The awkward thing about this site is that it asks for two kinds of chemistry side by side. The target is an actinomycete aminoglycoside adenylyltransferase, one of the enzymes that inactivate aminoglycoside antibiotics by attaching AMP to them. The surface in question has greasy patches of phenylalanine, valine, isoleucine and proline, broken up by clusters of aspartate and glutamate, with several arginines close by. A binder has to bury nonpolar side chains against the first and answer the charges of the second, without putting either kind in the wrong place.

The binder is a 64-residue helical miniprotein. Both structures and scores here come out of computational models, and nobody has checked any of these effects at the bench.

Target sequence: MENDTQPGDLAGATPQEQLAAIADVGRLLDGAGVQHWLFGGWGVDFWVGRVTRPHDDVDLAVRRDDGSALHAALVGNGWLHTPFEDEVVGTRYVRAGVLLELTFVVDEGGRVVIPFEPEAAVWSEQPFGDARQTLDGVTARVPALEIMVRDKRRPRVDDEHDEAKDRADYEALSRIDGGA

Starting binder: MKFESADNLSPEQQERLKRLFEIVIEHYEENGKFDLSVLDGYGATKTELTILKMLVKLFKKIYR

Structure prediction before any mutation:
Amino acid sequence: MENDTQPGDLAGATPQEQLAAIADVGRLLDGAGVQHWLFGGWGVDFWVGRVTRPHDDVDLAVRRDDGSALHAALVGNGWLHTPFEDEVVGTRYVRAGVLLELTFVVDEGGRVVIPFEPEAAVWSEQPFGDARQTLDGVTARVPALEIMVRDKRRPRVDDEHDEAKDRADYEALSRIDGGA
Amino acid sequence: MKFESADNLSPEQQERLKRLFEIVIEHYEENGKFDLSVLDGYGATKTELTILKMLVKLFKKIYR
């Protein structure tokens, strides 16, 4: 996703349709040998165990080296490639009103991380590891919980255009992290 | 089909993007908000700013 193209052009898949797409894409990518992680708003909901709010899209992270296999699996199964203007860090697809946004992750120093991750952001663990969560019978690999709930002593101060979503996610995750 | 933008970056371009991202994150750590205008003094190109906007968005989606 670049330039926040989620709203307006891709009228509303329901959460149930998005969840079904998560399951379908998961099977396609497993069959293609493409490791993937569900993150963003759906990653939060999977950790929380319920749909906490509407989502504009489905965010998946895949390894940059798997881009060709990813593409073949998706377009071979009805996903329309709708690329960003610049695809250095990701791309996107649409099918049946579901917007799928792909982020390319890389191996760096024995960790799987976002591209160009600065040392200032590194504060301990593997963000894209083996954690799995299940929501309504759909299982997905998700980022580590502690990565998703940043240092609680310094709550994230948001910019304005994503503030409501970030606040909702922070509140939902804080209930889990308070116990974990 | 291949996603060519990242594969076409030289090591020097990659290091520069990492440096620019570090500047943005350091500003965020000090001020509690992301502000790409801090890069105006570093001569960031339109392409670099487009990529950095995406990186900030991803950072916020992952490190919640």

The starting design was the first template. Each round put a few mutations on the current template, and the result became the new template only if it scored above the old one.

Round 1 combined Lys18Tyr, Phe59Arg and Ile62Thr, and it scored far below the template. In the template, Lys18 on helix 2 formed a salt bridge with the target's Glu108 and lay against its Phe116. On helix 4, Phe59 touched the target's Ile114 and Ala121, while Ile62 touched Phe39 and Phe128. The mutant could not be placed on the target with confidence, so there are no new contacts to read. A likely factor is that the changes removed a charge that had a partner and put polar groups where nonpolar ones had been. The three can't be separated.

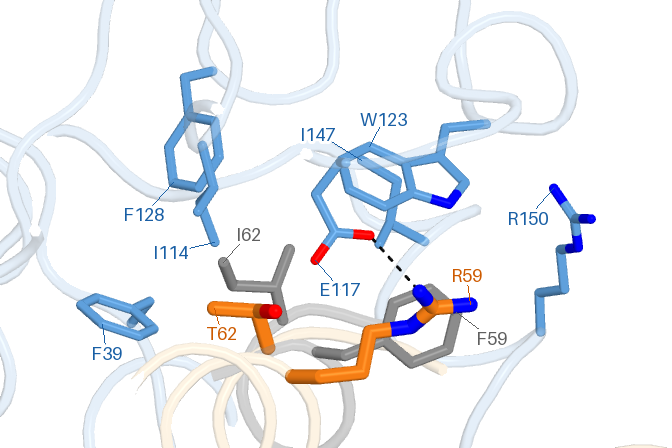
Close-up of Ile62Thr and Phe59Arg, with the old side chains in gray, the new ones in orange and the target's residues, among them Phe39, Ile114 and Phe128, in blue. These views use one predicted model apiece and draw its polar contacts as dashes; the text follows the consensus of the predictions, so the two can differ.

Round 2 paired Gly32Leu with Leu55Ala and scored below the template. Gly32, in a loop, had only grazed the target's Arg154 and Val157; as leucine it gained a backbone-to-backbone hydrogen bond with Val157. Leu55, on helix 4, had packed against the target's Val89 and Phe116, and alanine kept only Val89. The smaller side chain probably gave up useful nonpolar contact, though the loop mutation may have contributed too.

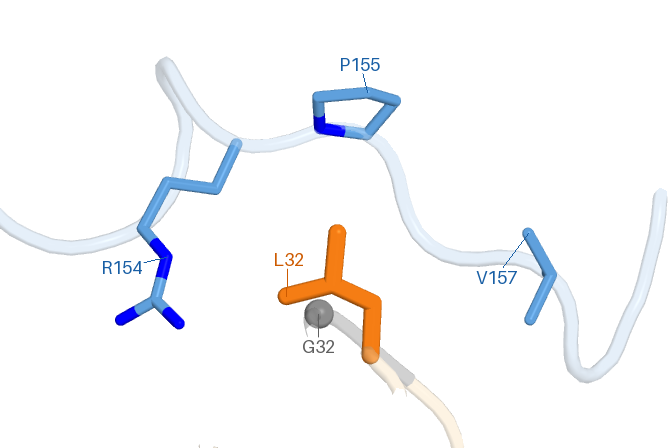
Close-up of Gly32Leu near the target's Arg154, Pro155 and Val157.

Round 3 paired Gly32Ala with Leu55Glu, and this too scored below the template. Ala32 made the same new backbone hydrogen bond with the target's Val157 that Leu32 had. Glu55 was left with only glancing contacts around the target's Val89, Ile114 and Phe116, and the binder's Phe21 lost its hold on Ile114 and Phe116. A negative charge suits such a nonpolar patch poorly, which may explain the drop. Since position 32 changed in both rounds, neither one isolates position 55.

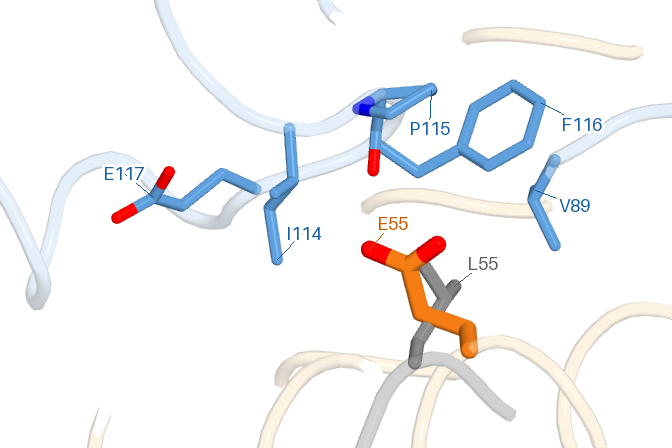
Close-up of Leu55Glu with the target's Val89, Ile114, Pro115, Phe116 and Glu117.

Round 4 brought in Phe21Tyr and Ile62Leu and scored above the template, so both mutations were carried forward. On helix 2, Tyr21 kept the contacts Phe21 had with the target's Phe116, Glu117 and Pro118 but lost Ile114. On helix 4, Ile62 had touched Phe39 and Phe128; Leu62 held both and added Ile114, Pro143 and Ile147. Elsewhere, the binder's Tyr28 gained a hydrogen bond to the target's Asp151. The wider nonpolar contact at position 62 is a reasonable explanation, but the pair was never split.

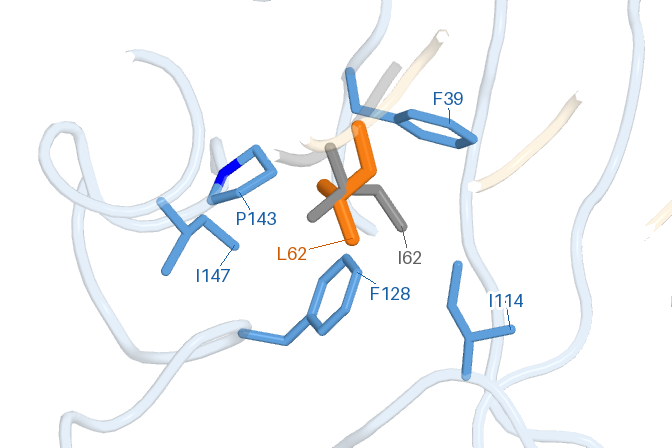
Close-up of Ile62Leu among the target's Phe39, Ile114, Phe128, Pro143 and Ile147.

Round 5 put Ile25Leu, Thr50Phe and Tyr63Trp on the new template and scored far below it. Leu25, on helix 2, still packed against the target's Pro118, and Phe50, on helix 4, gained contact with Phe84 and Asp86. The losses were at position 63, near the end of helix 4. Tyr63 had hydrogen-bonded to the target's Glu117, touched Ile147 and Arg150, and paired backbone to backbone with Asp151; Trp63 kept only Arg150. The bulkier ring may simply not fit there, although the other two mutations could share the blame.

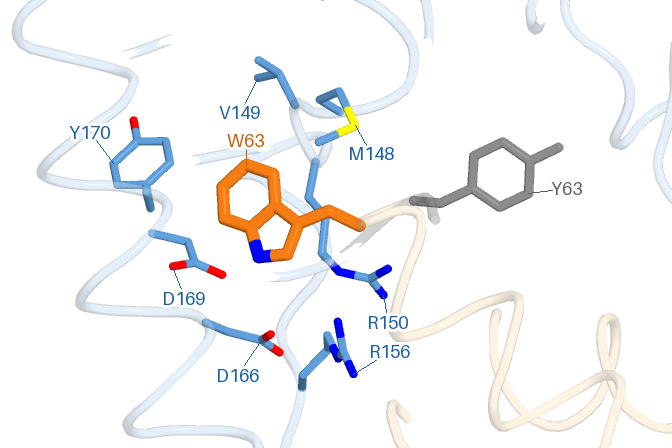
Close-up of Tyr63Trp near the target's Met148, Arg150, Arg156 and Asp166.

Round 6 combined Phe3Tyr, Glu29Asp and Leu62Asn, and it scored far below the template. In the N-terminal loop, Tyr3 kept the target's Gly67, His71 and Phe104 but lost Thr91. On helix 2, Glu29 had a salt bridge with the target's Arg150, which the shorter aspartate did not keep. Asn62 swapped all of Leu62's nonpolar contacts for hydrogen bonds to Lys152 and Asp169. Polar bonds probably did not make up for that lost greasy surface, but the round can't apportion the damage.

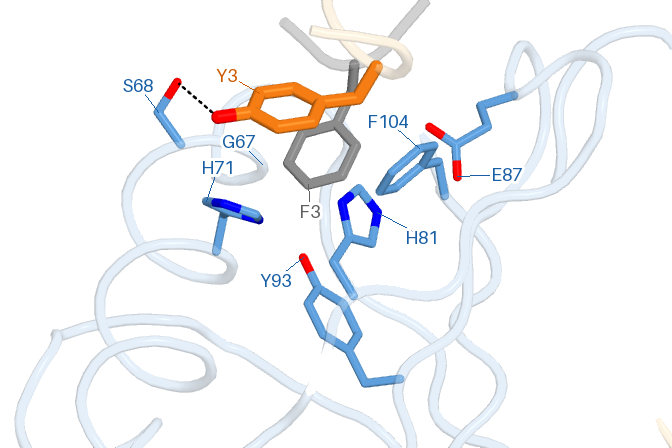
Close-up of Phe3Tyr with the target's Gly67, His71, Glu87 and Phe104.

Round 7 paired Lys18Arg with Arg64Val and scored level with the template. Arg18 reproduced the lysine's salt bridge with the target's Glu108 and its packing on Phe116. At the C-terminus, the binder's Arg64 had bridged to the target's Asp158 and Asp166 while sitting close to Arg156, a like charge. Val64 gave up those bridges but kept a backbone hydrogen bond to Lys152 and contact with Arg156. Perhaps the repulsion from Arg156 had already offset much of what the bridges offered.

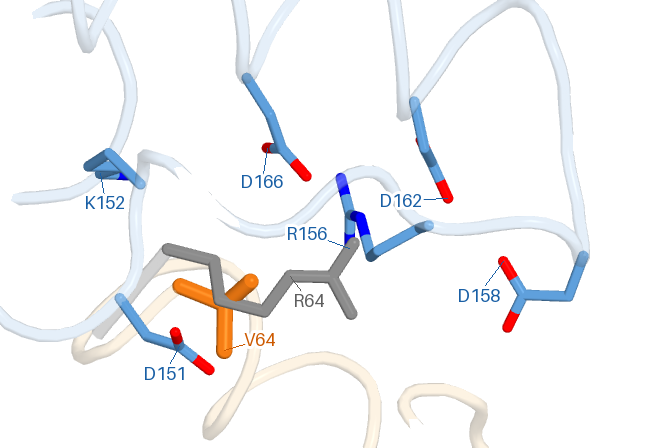
Close-up of Arg64Val with the target's Asp151, Lys152, Arg156, Asp158 and Asp166.

Round 8 combined Leu9Tyr, Lys18Gln and Arg64Lys and scored below the template. In its loop, Leu9 had packed on the target's Val88; Tyr9 merely brushed Asp86. Gln18, being uncharged, lost the salt bridge with Glu108 and most of the contact with Phe116. Lys64 did rather well on paper, with salt bridges to Asp166 and Asp169 and new packing on Val44, Met148 and Leu173. The losses at positions 9 and 18 therefore look like the likelier cause, though that remains an inference.

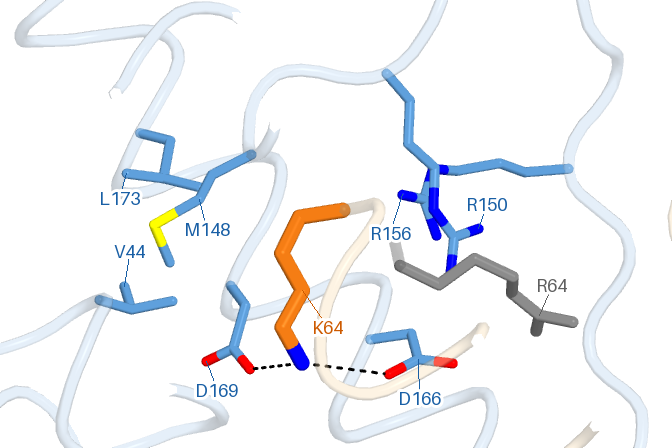
Close-up of Arg64Lys with the target's Val44, Met148, Asp166, Asp169 and Leu173.

Round 9 introduced Lys33Val, Thr50Asn and Leu58Ile and scored above the template, so all three mutations were carried forward. Val33, in a loop, packed on the target's Val157 just as Lys33 had. Asn50, on helix 4, still barely reached Glu85 and Asp86. Ile58, also on helix 4, kept Val89 and Thr103 and added Ile114. The contacts changed little, so the gain is only partly explained; slightly better nonpolar matching at 33 and 58 is a fair guess.

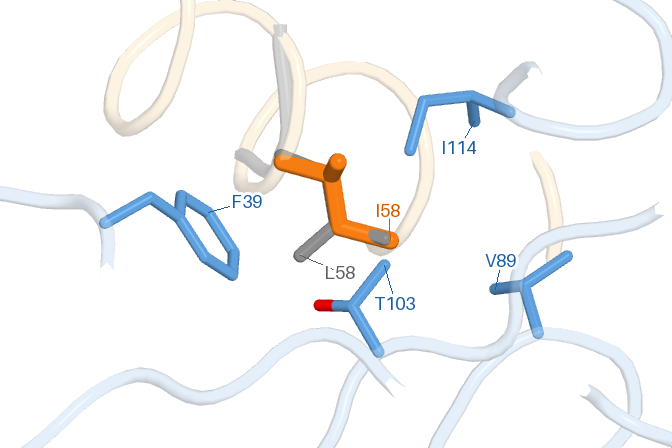
Close-up of Leu58Ile with the target's Phe39, Val89, Thr103 and Ile114.

Round 10 tested Lys2Gln, Glu22Gln and Met54Leu on the updated template and came out level with it. Position 2, in the N-terminal loop, had no lasting contact before and only grazed the target's Ser68 after. Gln22, on helix 2, still packed on Pro118, and Leu54, on helix 4, still packed on Phe84 and Val89. Swapping one nonpolar side chain for another of similar size probably cost little at position 54. Tyr63 did lose some contacts, with no visible effect on the score.

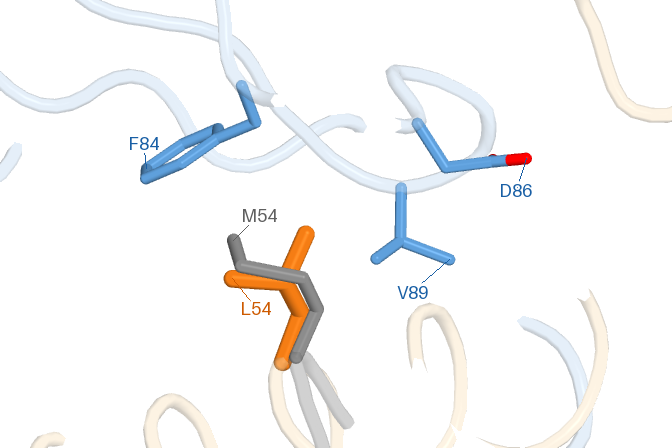
Close-up of Met54Leu with the target's Phe84, Asp86 and Val89.

Round 11 combined Leu9His, Tyr21Arg and Glu22Asp and scored far below the template. His9 barely met the target's Val88, and Asp22 lost Pro118 altogether. Arg21 hydrogen-bonded to the backbone of Phe116 and still packed on Pro118, but it no longer packed on Phe116 as Tyr21 had. The binder's Lys18 also lost its salt bridge with Glu108. Replacing an aromatic ring with a charged chain beside Phe116 is a plausible contributor, among three candidates.

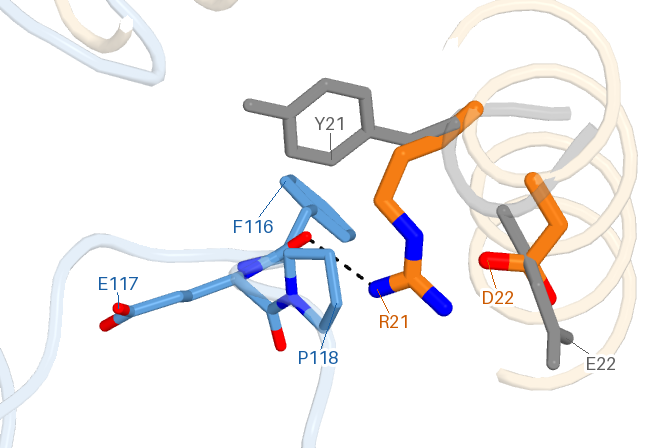
Close-up of Tyr21Arg and Glu22Asp with the target's Phe116, Glu117 and Pro118.

Round 12 paired Glu4Gln with Thr47Gln and landed level with the template. Position 4, on helix 1, had no lasting contact either way. On helix 4, Thr47 had only skimmed the target's Asp86, while Gln47 hydrogen-bonded to it. The binder's Lys46 also picked up a salt bridge with Glu85. Extra polar contacts here seem to add little to the score.

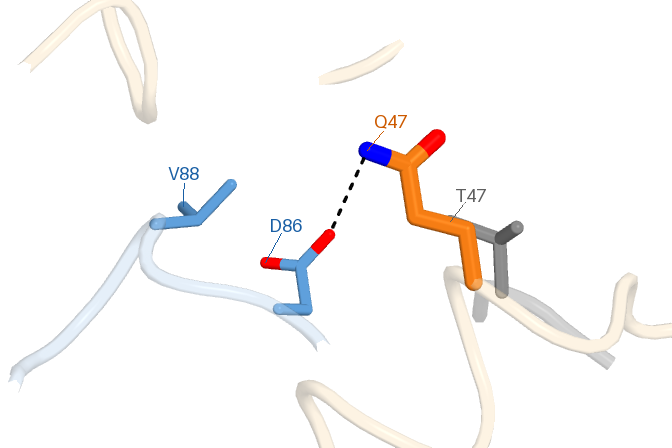
Close-up of Thr47Gln with the target's Asp86 and Val88.

Round 13 paired Tyr21Arg with Tyr28Leu and scored far below the template. This time Arg21 made a salt bridge with the target's Glu117 and kept Pro118, but again lost its packing on Phe116. Tyr28, also on helix 2, had hydrogen-bonded to Asp151 and packed on it; Leu28 has no polar group to do that and only grazed Arg154. Either loss could matter, and the round does not say which weighed more.

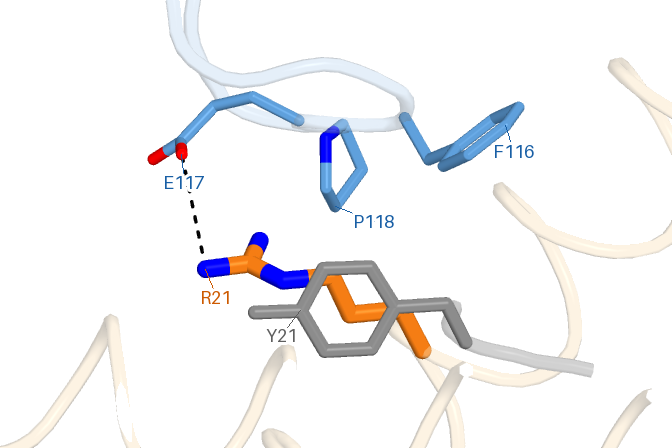
Close-up of Tyr21Arg with the target's Phe116, Glu117 and Pro118.

Round 14 paired Leu17Arg with Lys18Glu and scored below the template. Both positions are on helix 2, and both new side chains still packed on the target's Phe116. The difference was charge: Lys18 had bridged to Glu108, whereas Glu18 set a second negative charge near it. That repulsion probably hurt, though Arg17 may have played a part.

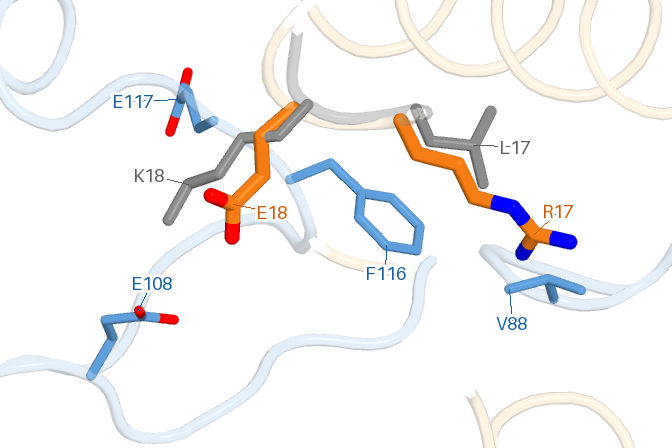
Close-up of Lys18Glu and Leu17Arg with the target's Val88, Glu108, Phe116 and Glu117.

Round 15 paired Lys18Arg with Glu22Gln and finished level with the template. Arg18 kept both the salt bridge with the target's Glu108 and the packing on Phe116, and Gln22 stayed against Pro118. With the positive charge preserved at 18, an unchanged score is about what one would expect.

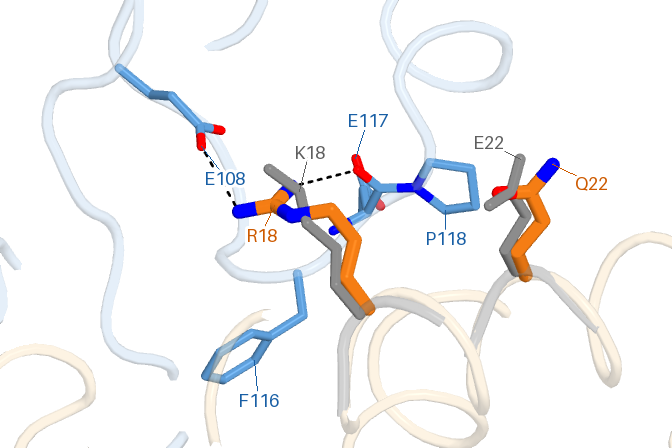
Close-up of Lys18Arg and Glu22Gln with the target's Glu108, Phe116, Glu117 and Pro118.

Round 16 combined Ala6Glu, Thr47His and Lys61Arg and was again level with the template. On helix 1, Glu6 gained a salt bridge with the target's own Arg64. His47 hydrogen-bonded to Asp86, much as Gln47 had. Arg61, on helix 4, kept every contact of Lys61, including salt bridges to Asp57, Asp59 and Glu101. The binder's Lys60 lost its bridge to Asp158, which may have balanced the gain at position 6.

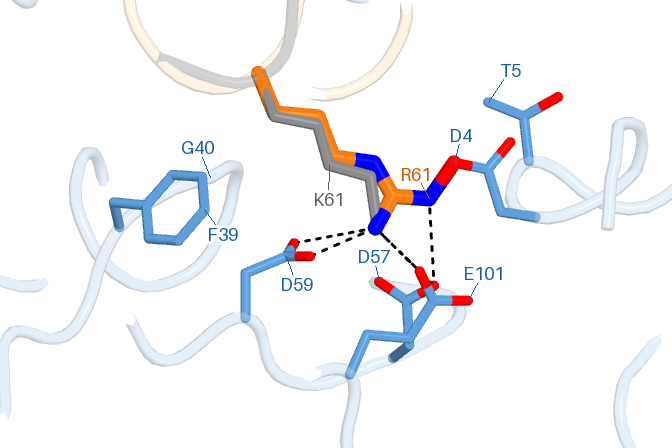
Close-up of Lys61Arg with the target's Phe39, Gly40, Asp57, Asp59 and Glu101.

The best design overall is therefore the template from round 9, carrying Phe21Tyr, Lys33Val, Thr50Asn, Leu58Ile and Ile62Leu. It scored far above the starting design.

Final binder: MKFESADNLSPEQQERLKRLYEIVIEHYEENGVFDLSVLDGYGATKTELNILKMLVKIFKKLYR

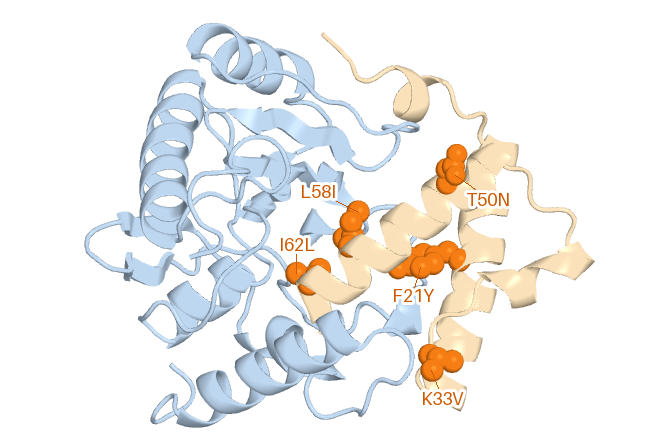
The whole final complex, with the target in pale blue, the binder in pale orange and the side chains that differ from the start shown as orange spheres.

As for what this target wants, the predictions favor a nonpolar strip along helix 4. Positions 55, 58 and 62 face the target's Val89, Phe116, Ile114 and Phe39, and leucine or isoleucine suits them; alanine or glutamate at 55, and threonine or asparagine at 62, appeared only in rounds that lost ground. Position 54 accepts methionine or leucine. On helix 2, position 21 favors an aromatic residue against Phe116, since both rounds with arginine there fell far below, each alongside other mutations.

Charge matters most clearly at position 18, where lysine and arginine were interchangeable opposite Glu108, while tyrosine, glutamine and glutamate all came in losing combinations. Position 61 likewise takes either lysine or arginine against Asp57, Asp59 and Glu101. Tyrosines at 28 and 63 and glutamate at 29 look worth keeping for their polar contacts, though each was changed only once, and in company. Leucine at position 9 is in the same position after two losing combinations.

What to avoid is polar or charged side chains in the greasy strip, and negative charge near Glu108. Extra polar contacts with Glu85 and Asp86 are a poor place to look for gains: several rounds added them and scored no higher.